# Editing a minibinder against an Ada metal-binding domain protein

The target is a bacterial Ada DNA repair metal-binding domain-containing protein.

Target sequence: MELLRSDGARWNAMVNKRLDGLDPFVIAVRTTGIYCRVGCPARTPHRENIVFMDSAGQAREAGFRACKRCRPDAGDLSPWRSARDR

Starting binder sequence: SRLRNAFRELVRKVLKAENFIDAYDNLIDAVDDLEPSEELKEDFLELIDKQLYQEPEYYDDGGEGFKKMSKKEVREIVRKMREAFDEFLRRLAQ

The two are predicted to dock like this:
């Protein structure tokens, strides 16, 4: 697996809430059926329940629905930021 | 549908330690229907999140932590959720 798509690198990016040069990705959670963008304020899933995917489209095709807090289906797939931080 | 009904259902899920994911999503939809400012929406949902996700590292099962809590602890969570909801309604009316 290429470093830009490795689970370890994506895990670190998720924890740090920034991409740090990685291509955008989504965080799909098997137990909820929901996918999120990096930085989602509502969910910090167990690592064993996470599937990293390359796009919102990939997650949707796999049967996951978009998180309504971080809306990974809206706009670009940049990390979530609150209205106060903008 | 009505914001109060969505909130009441979420509280019911918390009190019964049932999976709350769909009720939470329905609450967000009900909030969005009222078109609050982004700041008001985020203030409200942050307070709700704090109560729903009591173990900040592991929130993926939609209610698992509540099964481990005493009834007194869960009632306190619900009390804080109701405070947040009342404040949201008050600010929305301004």
């Amino acid at each position: 697996m290429e470093l830009l798509r490795s689970d370890g690198a994506r895990w670190n990016a998720m924890v740090n809430k920034r991409l740090d040069g990685l291509d955008p990705f989504v965080i799909a959670v098997r137990t909820t059926g929901i996918y999120c963008r990096v930085g989602c304020p509502a969910r910090t899933p167990h690592r064993e329940n996470i599937v990293f995917m390359d796009s919102a489209g990939q997650a949707r095709e796999a049967g996951f629905r978009a998180c309504k807090r971080c809306r990974p289906d809206a706009g670009d797939l940049s990390p979530w930021r609150s209205a106060r931080d903008r | 549908s009505r914001l109060r009904n969505a909130f009441r259902e979420l509280v019911r899920k918390v009190l019964k330690a049932e999976n709350f994911i769909d009720a939470y999503d329905n609450l967000i939809d009900a909030v969005d229907d009222l078109e609050p400012s982004e700041e008001l929406k985020e203030d409200f949902l942050e307070l709700i999140d704090k109560q729903l996700y009591q173990e900040p590292e592991y929130y993926d099962d939609g209610g698992e932590g509540f099964k481990k809590m005493s009834k007194k602890e869960v009632r306190e969570i619900v009390r804080k959720m109701r405070e947040a909801f009342d404040e949201f309604l008050r600010r929305l009316a301004q």

Every structure and effect on binding described here is a model's prediction, plausible at best, and none has been measured.

## D29→N/D49→N/D60→E

How does the starting design, our current lead, respond to three conservative edits?

Result: The variant is far inferior by the score and has no reliable bound pose. In the lead, binder D29 and D49 form salt bridges with target K68 and R69, which neutral asparagines cannot keep. Binder D60, in a loop, hydrogen-bonds to target T31, H46 and N49, where a longer glutamate may fit poorly. Any of the three could be responsible.

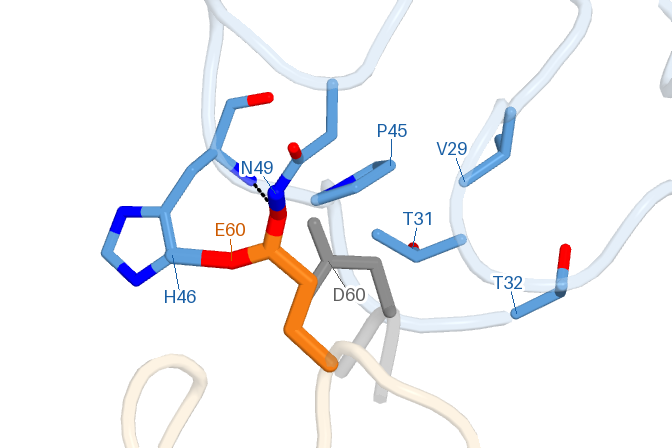
D60→E near target T31, P45, H46 and N49, with the old side chain gray, the new one orange and target residues blue. Throughout, dashed lines are the polar contacts of just the one model drawn; the text goes by what most predictions agree on, which may be fewer bonds.

## I28→Q/D43→E/D49→L

What if I28 in binder helix 2 turns polar, while in helix 3 D43 lengthens and D49 turns hydrophobic?

Result: By the score this is far inferior, and the model cannot place the binder with confidence. Binder I28 normally rests against target K68 and R69, while D43 pairs with target R84 and D49 with R69. The edits plausibly disturb both packing and charge pairing, but their effects cannot be separated.

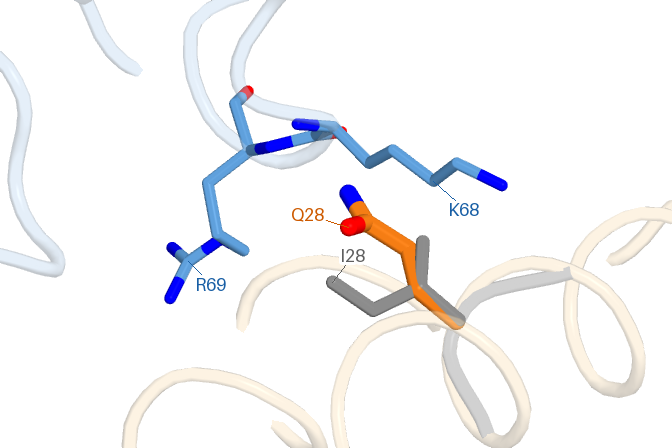
I28→Q beside target K68 and R69, overlaid on the earlier design's pose.

## D29→Y

Can tyrosine stand in for the aspartate at position 29 of helix 2?

Result: It is inferior by the score. Y29 still lies against target K68, but the salt bridge is gone. Binder E42 and E46 gain bridges to target R69 and R84, while other contacts of binder E39, E42 and D60 disappear. The likely lesson is that K68 needs an opposite charge as well as a surface to lean on.

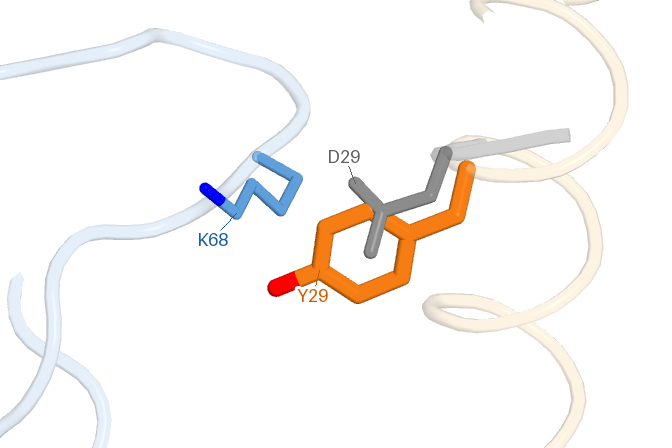
D29→Y next to target K68.

## K41→Y/E42→M/Y59→H

What follows from replacing two charged residues in helix 3 and a tyrosine in the loop?

Result: The variant proves far inferior by the score, with no dependable docking. In the lead, binder K41 has no stable contact and Y59 only grazes target A42 and T44. Binder E42, however, lies against target W80, S82 and A83 and hydrogen-bonds to the A83 backbone. Methionine is a poor partner for that bond, making it a suspect, though an unproven one.

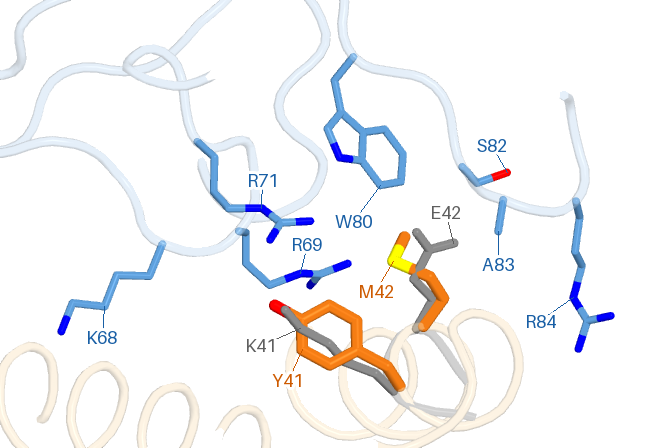
E42→M and K41→Y overlaid on the earlier pose, with target residues including R69, W80, S82, A83 and R84.

## I28→R

How does arginine fare at position 28 in helix 2?

Result: This single edit is far inferior by the score, and the predicted pose becomes uncertain. Lysine and arginine have long hydrocarbon stems, which let binder I28 pack against target K68 and R69. Arginine probably spoils that compact fit while bringing a positive charge close to two others.

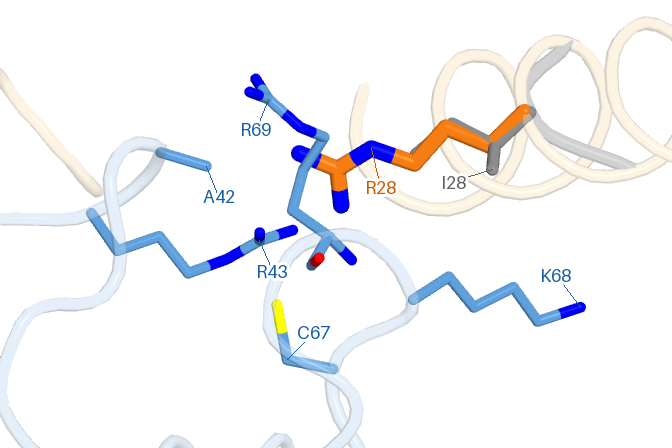
I28→R overlaid on the earlier pose, near target A42, R43, C67, K68 and R69.

## I21→L/D29→P/E46→K

What happens with leucine and proline in helix 2 and a charge reversal in helix 3?

Result: The score rates the combination far inferior, and no convincing complex emerges. In the lead, binder I21 touches target T32, D29 pairs with target K68, and E46 is just within reach of target R69. Proline removes a salt bridge and may distort the helix, while lysine could repel R69. The milder I21→L cannot be judged in this company.

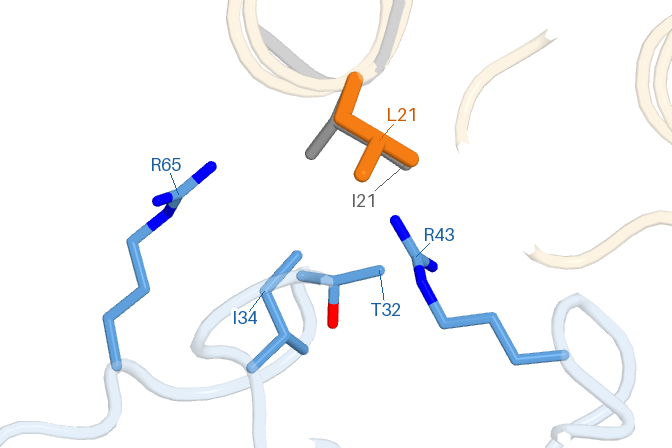
I21→L overlaid on the earlier pose, near target T32, I34, R43 and R65.

## I28→A/E38→D/E42→F

Suppose two side chains shrink and binder position 42 becomes aromatic: what then?

Result: The variant is far inferior by the score, without a trustworthy pose. Alanine offers target K68 and R69 less surface than isoleucine does, and phenylalanine cannot reproduce the hydrogen bond from binder E42 to target A83. Binder E38 only brushes A83, so the other two edits seem likelier causes.

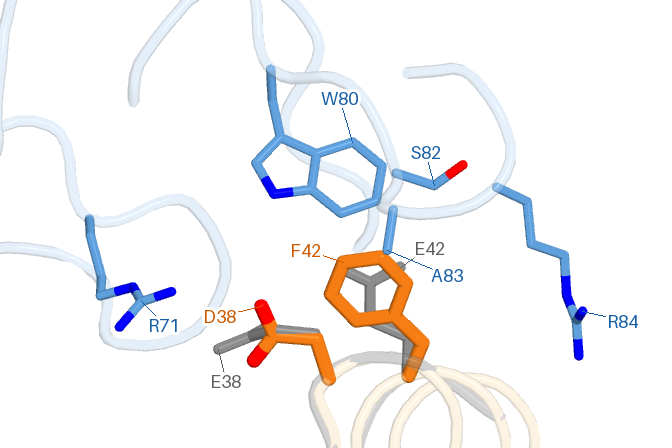
E42→F and E38→D overlaid on the earlier pose, near target R71, W80, S82, A83 and R84.

## Y53→L

What does exchanging tyrosine for leucine in helix 3 do?

Result: The two designs are about level by the score, so the lead stays. Binder Y53 rests on target A42, and leucine reaches both A42 and R43, suggesting that the ring is dispensable here. Elsewhere, binder E42 and E46 gain salt bridges with target R69 and R84, while E42 loses its hold on target A83 and E39 its packing against R84.

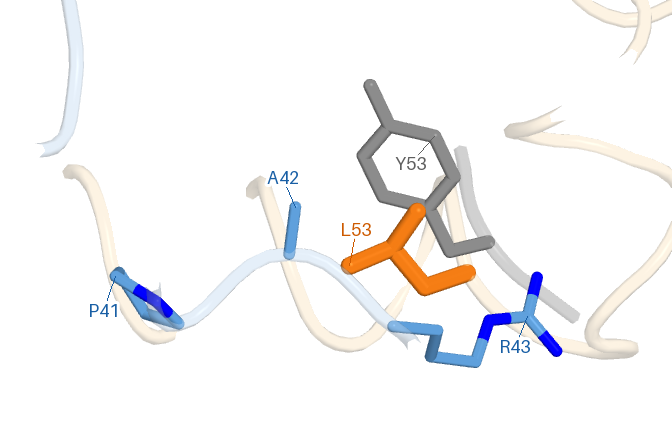
Y53→L beside target P41, A42 and R43.

## D29→Y/L45→E/D60→Q

How does D29→Y behave alongside a new acid in helix 3 and an amide in the loop?

Result: Together they are far inferior by the score, and the binder's placement is unresolved. Since D29→Y alone costs less, the other edits probably add to the damage. Glutamate changes the hydrophobic surface that binder L45 presents to target R69, and glutamine alters the length and charge of D60, which sits against target P45 and H46.

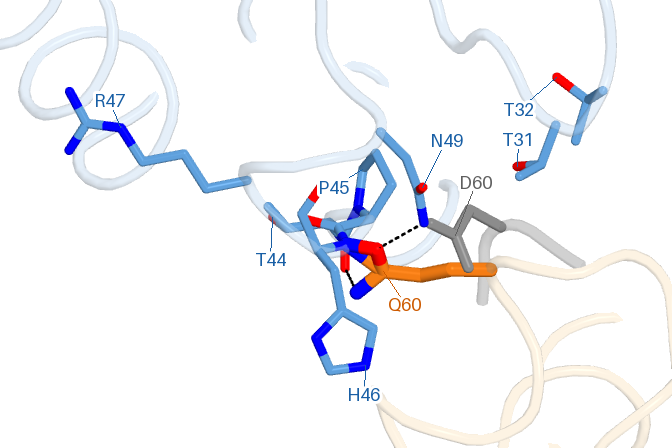
D60→Q among target T31, T32, T44, P45, H46, R47 and N49.

## L45→H

What does histidine do in place of L45 in helix 3?

Result: The score is essentially unchanged, and the edit is not kept. Histidine lies against target R69 as leucine does, so this position appears to tolerate some polarity if the packing survives. In the binder loop, Y59 gains contact with target T44 as Y58 leaves target H46.

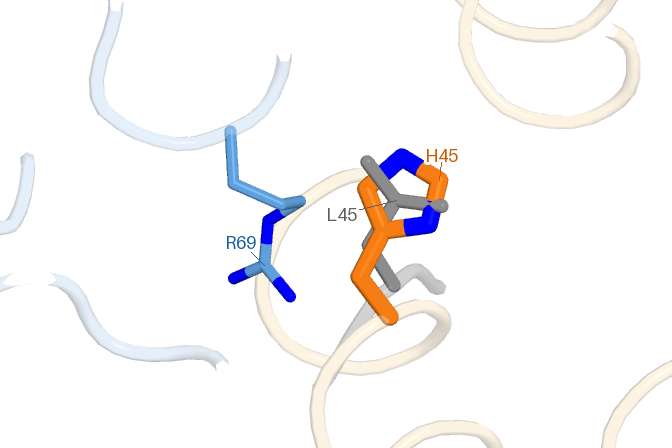
L45→H against target R69.

## G62→L

What happens when a glycine in the binder loop becomes leucine?

Result: The variant is superior by the score and becomes the current lead. Glycine has no lasting target contact, whereas L62 packs against target T31, whose methyl group suits a hydrophobic neighbor. This added packing may outweigh two losses: binder Y58 leaves target H46, and the D60 backbone no longer hydrogen-bonds to T31.

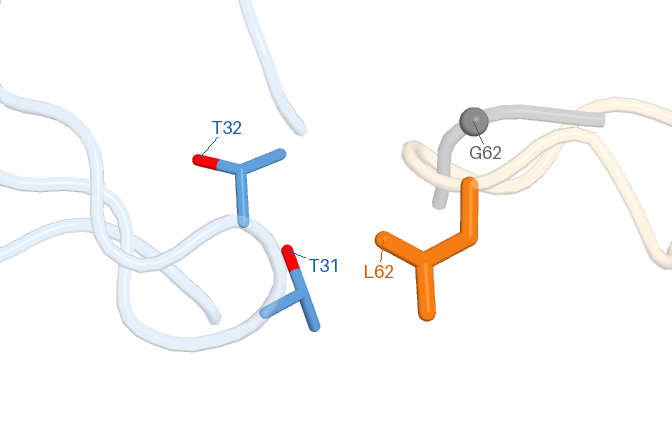
G62→L near target T31 and T32.

## E42→D

With L62 in place, what comes of shortening the acid at binder position 42?

Result: By the score it is roughly a tie, and the lead keeps E42. There, glutamate touches target W80, S82 and A83 and forms a salt bridge with R86. Aspartate keeps the S82 contact and the hydrogen bond to the A83 backbone, but gives up packing on W80 and A83 and pairs with R69 instead. Binder Y24 also gains contact with target A42. The exchanges seem to balance.

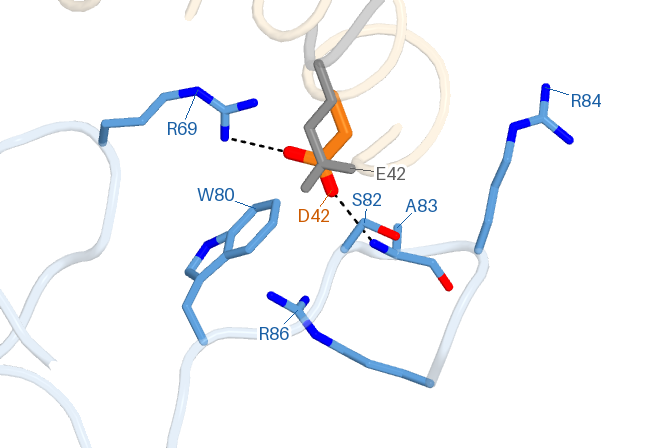
E42→D among target R69, W80, S82, A83, R84 and R86.

## E42→D/I48→V/P56→K

What if the same edit comes with a valine in helix 3 and a lysine in the loop?

Result: This combination is superior by the score, and all three edits pass into the new lead. Binder D42 now bridges both target R69 and R86. Binder Y24 meets target A42, D49 packs against target P41, and Q54 hydrogen-bonds to the P41 backbone.

Neither V48 nor K56 contacts the target consistently, much like I48, which stays clear, and P56, which only skims target H46. Because E42→D alone is neutral, one or both may help indirectly by adjusting the binder's shape, but the contacts do not show how.

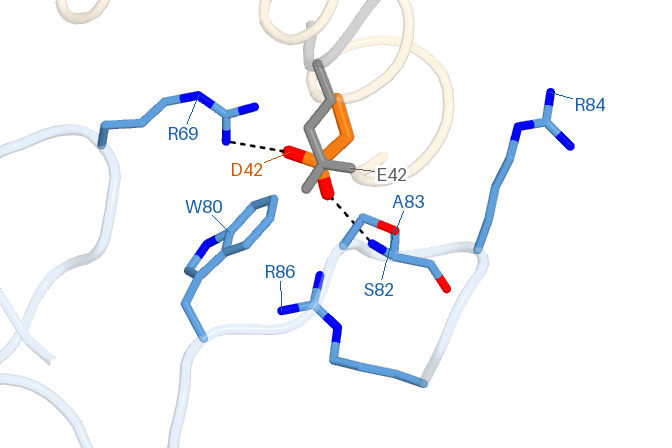
E42→D in the three-edit variant, with target R69, W80, S82, A83, R84 and R86.

## Q54→V

How does valine compare with glutamine at loop position 54?

Result: Valine is inferior by the score and is dropped. Its side chain cannot make glutamine's hydrogen bond to the backbone of target P41. Further along, binder Y59 loses its contacts with target H46 and D60 its backbone bond to target T44, although D61 picks up target T32. Q54 may therefore help position the whole loop.

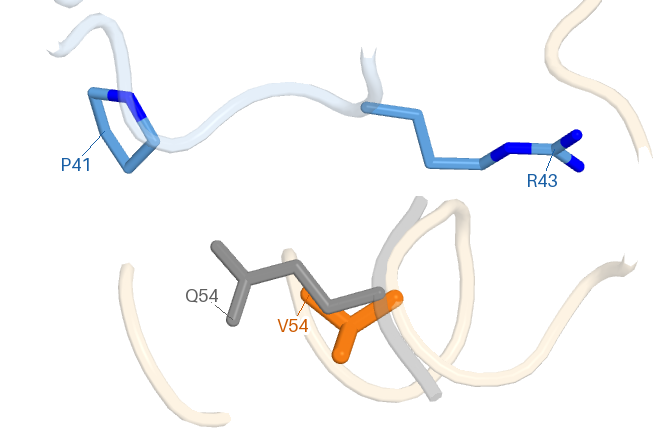
Q54→V near target P41 and R43.

## D43→E

What difference does one extra methylene make at position 43 of helix 3?

Result: The score marks the longer acid as inferior, so D43 stays. Aspartate forms a salt bridge with target R84, while glutamate finds no stable partner. Binder E46 takes over that pairing and binder R91 no longer crowds the like-charged R84, but hydrogen bonds from binder Y53 to target R43 and from D60 to target T44 vanish. Reach evidently matters as well as charge.

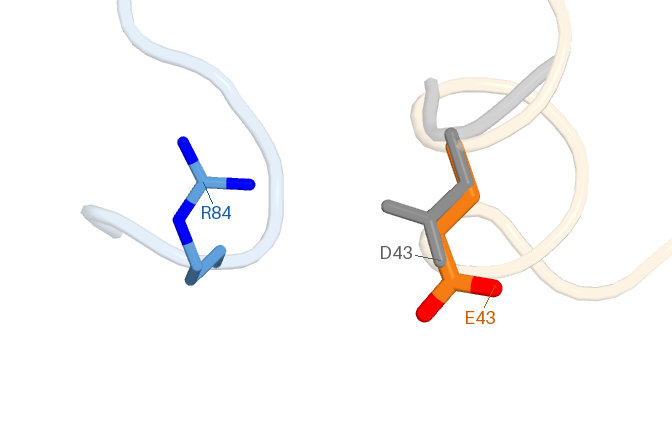
D43→E near target R84.

## D61→N

What happens if the loop's D61 becomes its neutral amide?

Result: The variant is far inferior by the score and is discarded. In the current lead, D61 occupies roughly the site D60 held at the start, hydrogen-bonding to target T31, H46 and N49 and packing against T31 and P45. Asparagine merely grazes target T44, and binder D49, Y59 and D60 each lose a contact too. The site probably needs a carboxylate, whose two oxygens both accept hydrogen bonds, whereas asparagine replaces one with a donor.

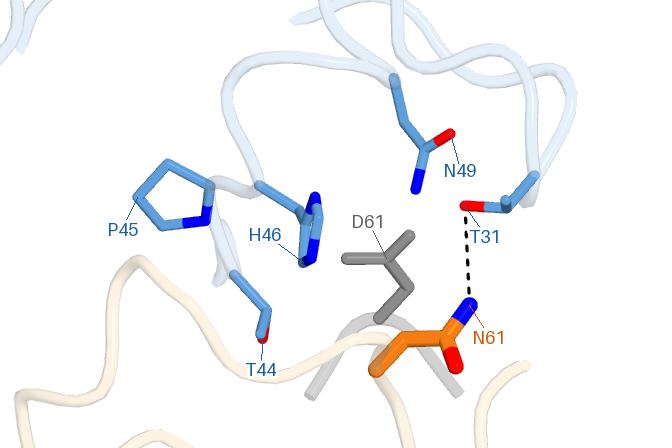
D61→N with target T31, T44, P45, H46 and N49.

## The best design and what this target favors

The best design carries E42→D/I48→V/P56→K/G62→L. It is far superior to the start by the score, and its interface is predicted with confidence.

Final binder sequence: SRLRNAFRELVRKVLKAENFIDAYDNLIDAVDDLEPSEELKDDFLELVDKQLYQEKEYYDDLGEGFKKMSKKEVREIVRKMREAFDEFLRRLAQ

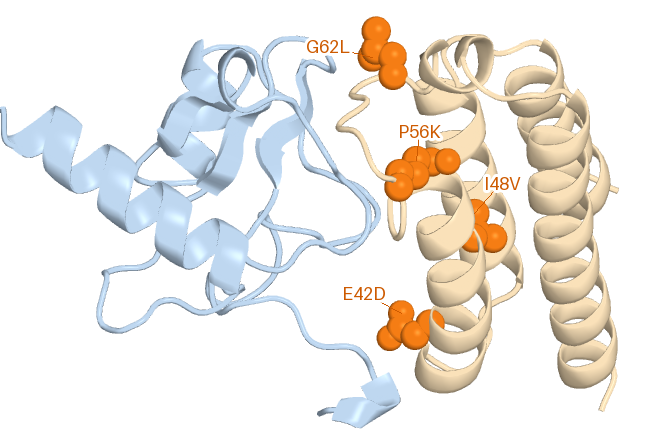
The final complex, with the target pale blue, the binder pale orange and side chains that differ from the start as orange spheres.

The predictions favor an acidic binder face set against the target's basic residues. Binder D22 and D25 pair with target R65, D29 with K68, D49 with R69, D42 with R69 and R86, and D43 with R84. Position 43 prefers the shorter acid, while 42 accepts either.

Between the charges, the models favor hydrophobic packing by binder I28 against the stems of target K68 and R69. Positions 45 and 53 look more forgiving, accepting histidine and leucine respectively in the starting design.

In the binder loop, they favor a hydrogen-bonding side chain at 54 for the target P41 backbone, aspartate at 61 for target T31, H46 and N49, and leucine at 62 beside target T31 and T32.

The edits to avoid, on these predictions, are a positive charge at binder position 28, loss of the acid at 29 or 61, a longer acid at 43, and a side chain at 54 that cannot hydrogen-bond.